Scientist: The target is an SRPBCC domain-containing protein from Actinomycetota, possibly just one domain of it: MAGSTGRNNDIISLRIVTQFPAEAARIFSIIGDGGQWPETLDPRILKRNPNSRVIAALADFSRPEFTIEPNTEGCEVTLLHDLIQNDEDRNEYQKLWSAWFKTINKRVTV

The starting nanobody, numbered sequentially along its chain, is: QVQLQESGGGLVQAGGSLRLSCAASGSIFSNDDVGWYRQAPGKQREFVAISYGERKRYAGSVKGRFTISRDNAKNTVYLQMNSLEPEDTAVYYCNVFPDEDEYWGQGTQVTVSA

Colleague: All the structures and effects on binding here are computed, judged from how a prediction rates the interface, and none is measured.

Scientist: What happens in the first round, with glutamate in place of the binder's Tyr52, in CDR2?

Colleague: It ranks far worse than the starting design, which remains our reference, meaning the best so far. Tyr52 lies against the target's Arg44 and Phe61, and with glutamate the prediction finds no reliable way to dock the nanobody. An acid near Arg44 might look attractive, but it probably cannot replace the broad surface a ring offers those side chains.

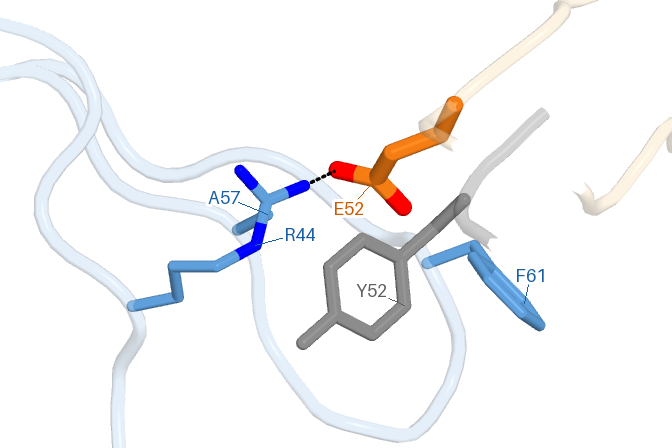
Glutamate in place of Tyr52 near the target's Arg44, Ala57 and Phe61, with the old side chain gray, the new one orange and target residues blue. These views use one predicted model apiece and draw its polar contacts as dashes; only those that persist from model to model count as bonds in the text.

Scientist: And tryptophan in place of Asp33, in CDR1?

Colleague: Predicted binding is reduced. Asp33 forms a salt bridge with the target's Arg44 and touches Leu46. Tryptophan keeps Leu46 and reaches Ala57, Arg63 and Leu83, but gives up the salt bridge. Elsewhere, the backbone of the binder's Asn31 gains a hydrogen bond to Arg44, while its Asp101 loses a backbone hydrogen bond with Leu46. The extra packing apparently does not repay the lost polar pairings.

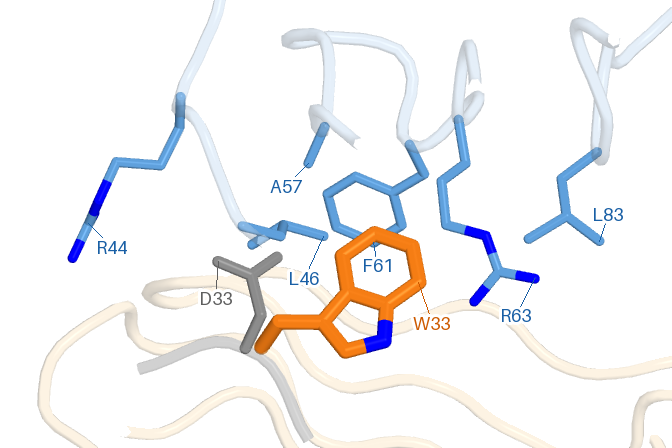
Tryptophan in place of Asp33, with the target's Arg44, Leu46, Ala57, Phe61, Arg63 and Leu83.

Scientist: What about aspartate in place of Glu102, in CDR3?

Colleague: The calculation strongly disfavors it. Glu102 only grazes the target's Lys47, Arg53 and Ile55, yet shortening it by one carbon, with the charge intact, leaves the docking uncertain. Such light contacts do not explain so large an effect.

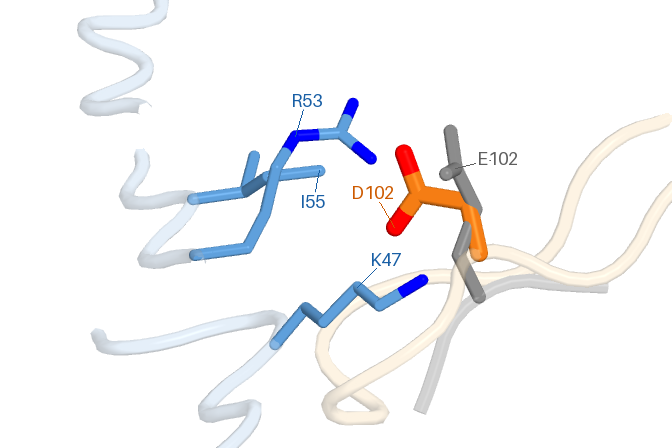
Aspartate in place of Glu102, laid onto the reference pose beside the target's Lys47, Arg53 and Ile55.

Scientist: Back at position 52, how does phenylalanine in place of Tyr52 fare?

Colleague: It ranks about the same, so tyrosine stays. Phenylalanine rests against the target's Arg44 and Phe61 just as tyrosine does, though the binder's Phe97 slips away from the target's Ile55. Set beside the glutamate result, this suggests that the ring matters and the hydroxyl is dispensable.

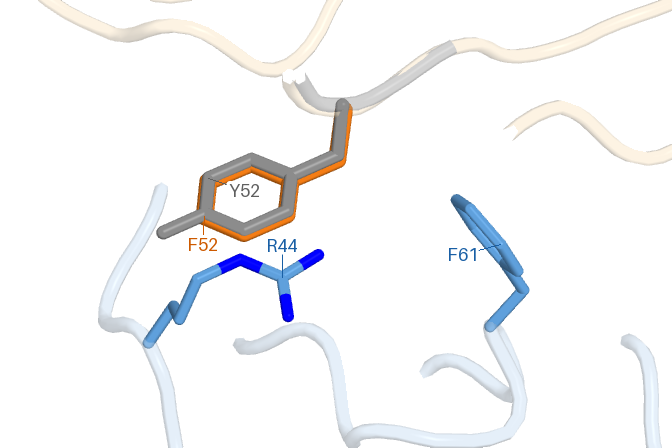
Phenylalanine in place of Tyr52, with the target's Arg44 and Phe61.

Scientist: And phenylalanine in place of Glu102?

Colleague: That change is expected to reduce affinity sharply. Glutamate's faint contact with the target's Lys47, Arg53 and Ile55 gives way to a complex that cannot be modelled with confidence. Both a shorter acid and an aromatic ring fare badly, so glutamate's combination of reach and charge may matter, but that is only an inference.

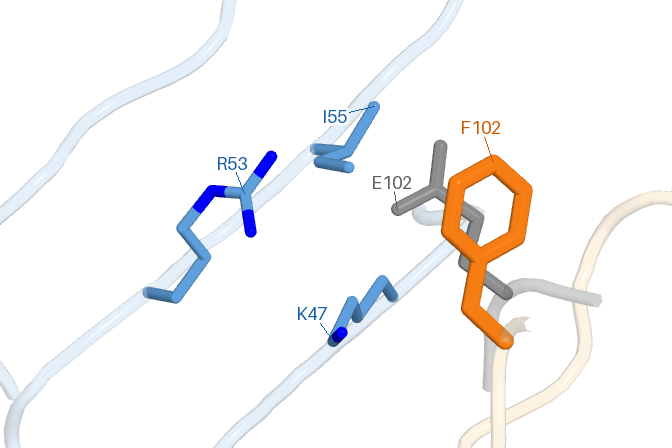
Phenylalanine in place of Glu102, overlaid on the reference pose near the target's Lys47, Arg53 and Ile55.

Scientist: What does leucine in place of Ile50, in CDR2, do?

Colleague: It ranks better and becomes the reference. Both side chains sit against the target's Phe61, and the binder's Phe97 loses its touch on the target's Ile55, so the contacts show no obvious gain. Leucine is similarly hydrophobic but branches farther from the backbone, which may fit the aromatic ring more comfortably.

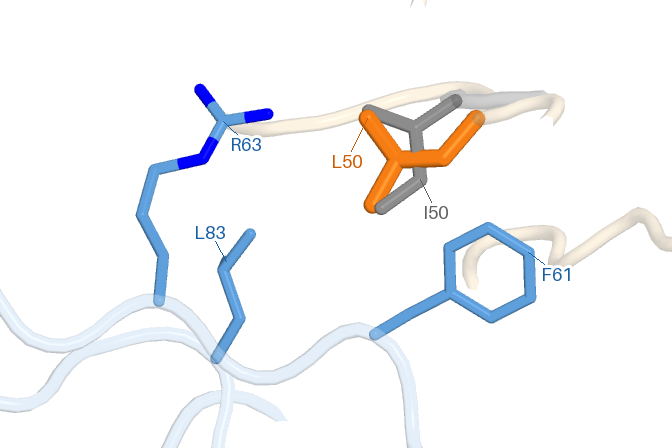
Leucine in place of Ile50, with the target's Phe61, Arg63 and Leu83.

Scientist: Staying in CDR2, what about histidine in place of the binder's Arg57?

Colleague: Predicted binding is greatly reduced. The arginine hydrogen bonds to the backbone of the target's Asp60 and Leu83 while lying along Phe61 and Gln85. With histidine, no dependable binding arrangement emerges. It is shorter and mostly uncharged, and probably cannot span those two stretches of backbone as arginine does.

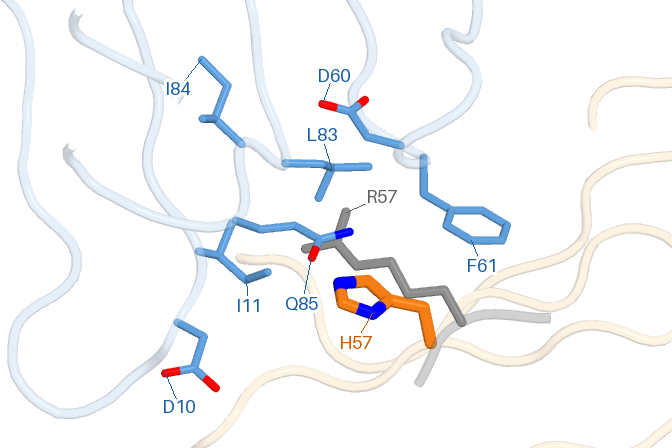
Histidine in place of Arg57, among target residues including Asp60, Phe61, Leu83 and Gln85.

Scientist: How about tyrosine in place of Asp33?

Colleague: It ranks far worse than the reference. Aspartate pairs with the target's Arg44 and meets Leu46, whereas the tyrosine variant has no trustworthy placement. Like tryptophan, it removes the negative charge and adds bulk, so the position seems to prefer a small acid, though these rounds cannot separate size from charge.

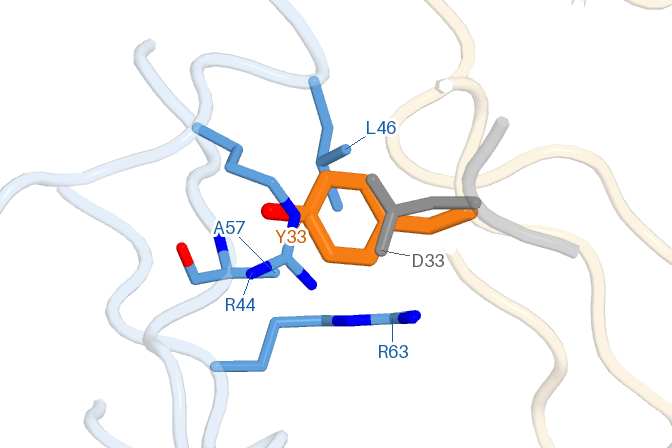
Tyrosine in place of Asp33, laid onto the reference pose with the target's Arg44, Leu46, Ala57 and Arg63.

Scientist: And glycine in place of Tyr52?

Colleague: The calculation disfavors it heavily. Glycine has no side chain to put against the target's Arg44 and Phe61, and the modelled docking becomes unreliable. Added backbone flexibility could contribute, but the simplest reading of glutamate, phenylalanine and glycine together is that this spot needs an aromatic ring.

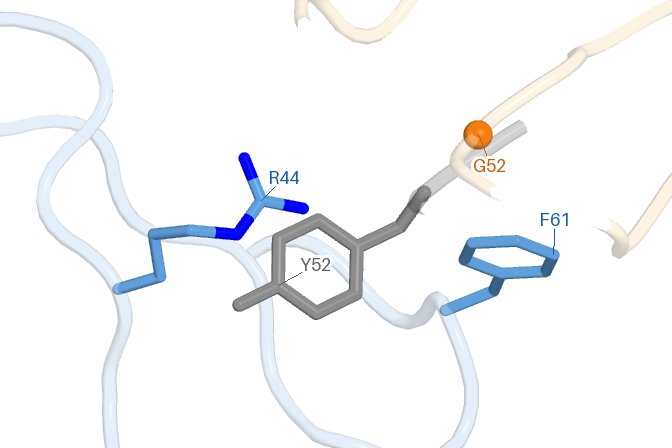
Glycine in place of Tyr52, beside the target's Arg44 and Phe61.

Scientist: What comes of glutamine in place of Leu50?

Colleague: A large drop in predicted binding. Leucine nestles against the target's Phe61, while with glutamine the prediction cannot settle on a complex. The two are broadly similar in size, so polarity is the likely problem: an amide is costly to bury without hydrogen bonding partners.

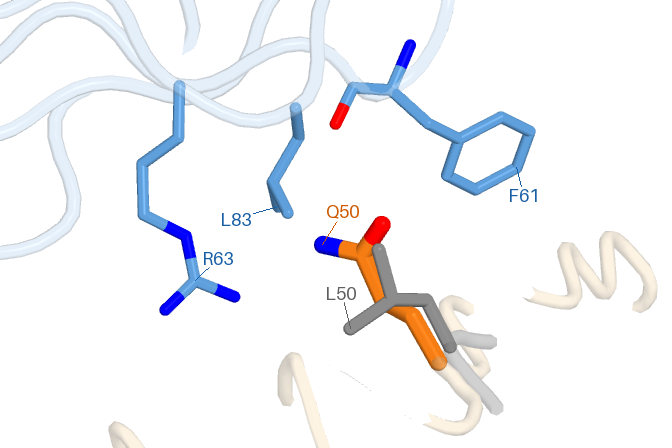
Glutamine in place of Leu50, with the target's Phe61, Arg63 and Leu83.

Scientist: In CDR3, what about tryptophan in place of Phe97?

Colleague: It is expected to enhance affinity, and it becomes the reference. Phenylalanine contacts the target's Leu46 and Arg63, while tryptophan contacts Leu46 and Ile55. The binder's Asn95 loses its hydrogen bond to Arg63, and its Glu100 loses a backbone pairing with the target's Arg48. The larger ring may cover the hydrophobic side chains on these strands well enough to outweigh those losses.

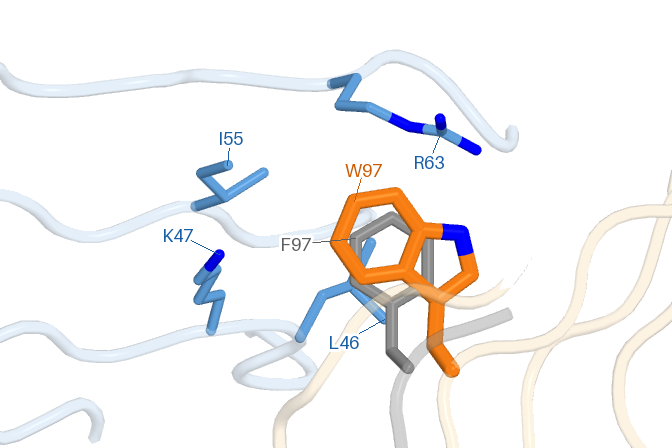
Tryptophan in place of Phe97, with the target's Leu46, Lys47, Ile55 and Arg63.

Scientist: And next door, lysine in place of Pro98?

Colleague: The calculation favors it, so it is carried forward in the reference. Neither proline nor lysine makes a lasting contact with the target. However, the binder's Glu100 now leans on the target's Leu46, hydrogen bonds through its backbone to Lys47, and hydrogen bonds to the backbone of Arg48, while Trp97 loses touch with Ile55. The benefit looks indirect: removing proline's constraint may let CDR3 settle along that strand. Whether lysine itself matters is untested.

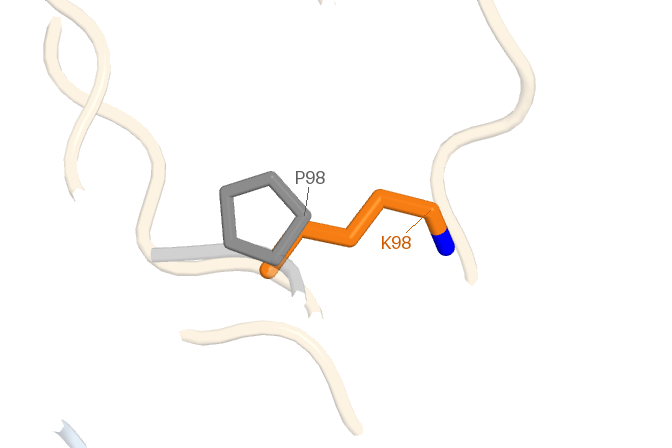
Lysine in place of Pro98, with no target residue close enough to be drawn.

Scientist: What about lysine in place of Tyr58, in CDR2?

Colleague: Predicted binding is essentially unchanged, and the reference keeps tyrosine. Tyr58 only brushes the target's Asp10, and lysine forms no steady contact, so the opposite charges do not yield a salt bridge. The backbone of the binder's Gly60 also loses its hydrogen bond to Asp10, at no evident cost.

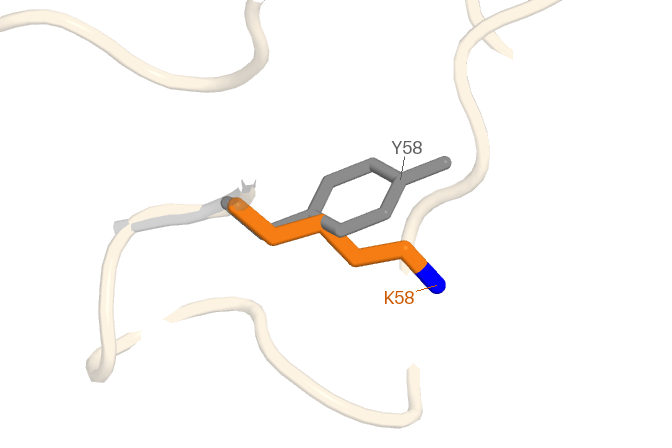
Lysine in place of Tyr58, with no target residue near enough to show.

Scientist: And isoleucine in place of Lys56, in the same loop?

Colleague: It ranks about level with the reference and is not kept. Either side chain just skims the target's Phe61, so making this one hydrophobic adds no real packing. The hydrogen bond from the binder's Gly60 to the target's Asp10 disappears again, which suggests it is a minor one.

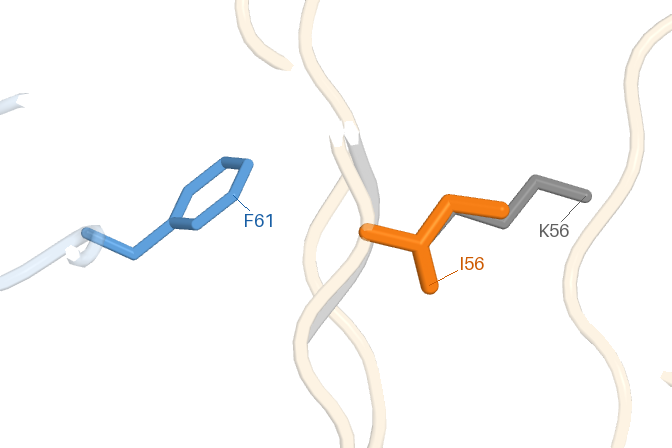
Isoleucine in place of Lys56, near the target's Phe61.

Scientist: How does threonine in place of Lys56 compare?

Colleague: The calculation is indifferent, so lysine stays. Threonine has the same marginal contact with the target's Phe61. With charged, hydrophobic and small polar residues all ranking alike, this side chain seems to contribute little to the interface.

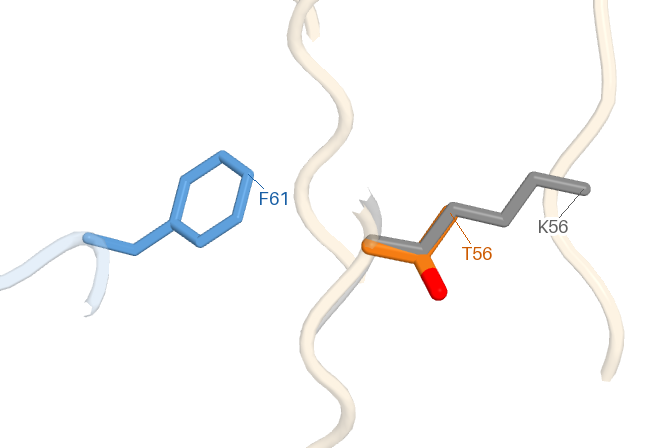
Threonine in place of Lys56, near the target's Phe61.

Scientist: What happens with methionine in place of Trp97?

Colleague: It ranks far worse. In the current reference, tryptophan lies against the target's Leu46 and Lys47, whereas methionine touches Leu46 and Ile55. The binder's Glu100 loses its contact with Leu46 and its backbone hydrogen bond to Lys47, and the binder's Arg57 lets go of the target's Asp60. New interactions appear, including a salt bridge from the binder's Asp33 to the target's Arg63 and a hydrogen bond from the binder's Tyr52 to the target's Arg44, but they do not compensate. A broad, rigid ring probably supports this interface better than a flexible chain.

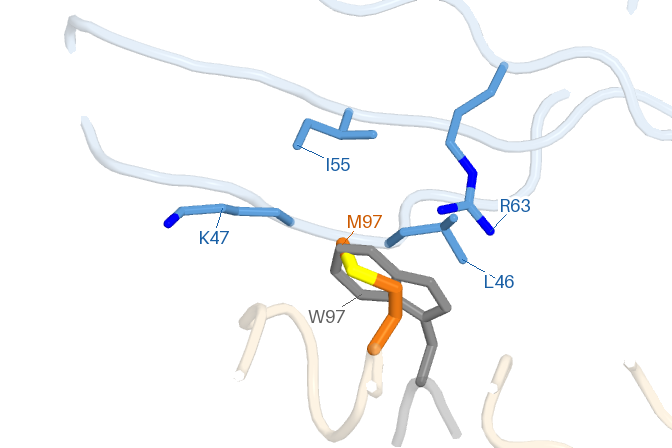
Methionine in place of Trp97, with the target's Leu46, Lys47, Ile55 and Arg63.

Scientist: And glutamate in place of Leu50?

Colleague: Affinity is expected to fall steeply. Leucine's contact with the target's Phe61 gives way to a complex with no well-defined arrangement, even though the target's Arg44 and Arg63 are in the neighborhood. As with glutamine, the likely cost is burying a polar group where a hydrocarbon fits.

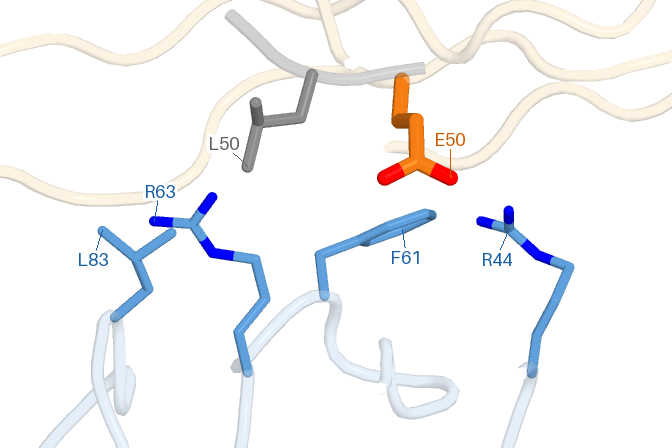
Glutamate in place of Leu50, with the target's Arg44, Phe61, Arg63 and Leu83.

Scientist: What about serine in place of Asp101, in CDR3?

Colleague: Predicted binding stays about the same, and the reference keeps aspartate. Asp101 forms a salt bridge with the target's Lys47, while serine only grazes Leu46. The nanobody shifts on the target, losing the backbone hydrogen bonds from its Gly60 to Asp10 and from its Glu100 to Lys47. The salt bridge thus seems dispensable, although the shift makes its own contribution hard to isolate.

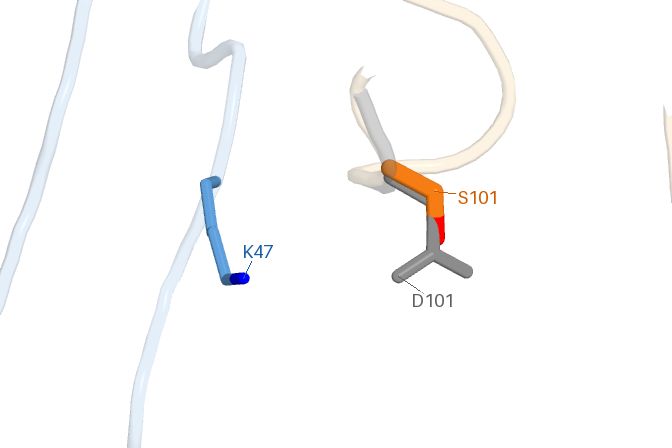
Serine in place of Asp101, beside the target's Lys47.

Scientist: Which design comes out best overall?

Colleague: The one with leucine in place of Ile50, tryptophan in place of Phe97 and lysine in place of Pro98. It ranks far better than the start, and its interface is predicted with confidence. Its sequence is: QVQLQESGGGLVQAGGSLRLSCAASGSIFSNDDVGWYRQAPGKQREFVALSYGERKRYAGSVKGRFTISRDNAKNTVYLQMNSLEPEDTAVYYCNVWKDEDEYWGQGTQVTVSA

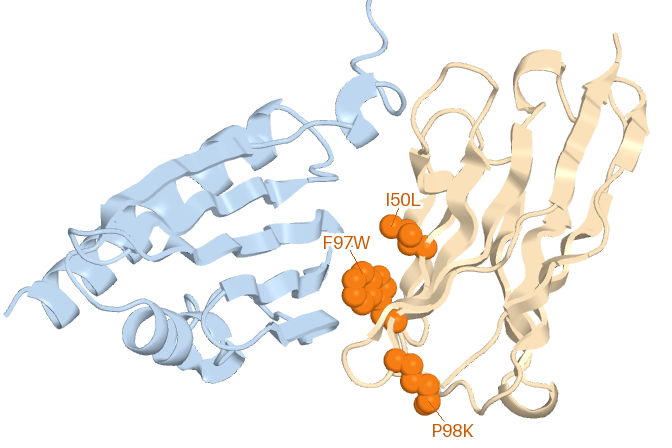
The final complex, with the target pale blue, the binder pale orange and the side chains that differ from the start as orange spheres.

Scientist: So what does this target want from a binder?

Colleague: The predictions favor a binder that covers two areas. Around the target's Phe61 and Arg44, they favor a hydrophobic residue at binder position 50, with leucine ahead of isoleucine, an aromatic ring at 52, aspartate at 33 to pair with Arg44, and arginine at 57 to reach the backbone of the target's Asp60 and Leu83. Along the target's strand from Leu46 to Arg48, they favor tryptophan at binder position 97 and lysine over proline at 98, with the binder's Glu100 lying along the strand and forming a salt bridge to Arg48. Glutamate is also preferred at binder position 102, for reasons the contacts leave unclear.

Binder positions 56, 58 and 101 tolerate the changes tried. The calculation disfavors polar residues at 50, losing the ring at 52 or 97, bulky aromatics at 33, histidine at 57, and aspartate or phenylalanine at 102.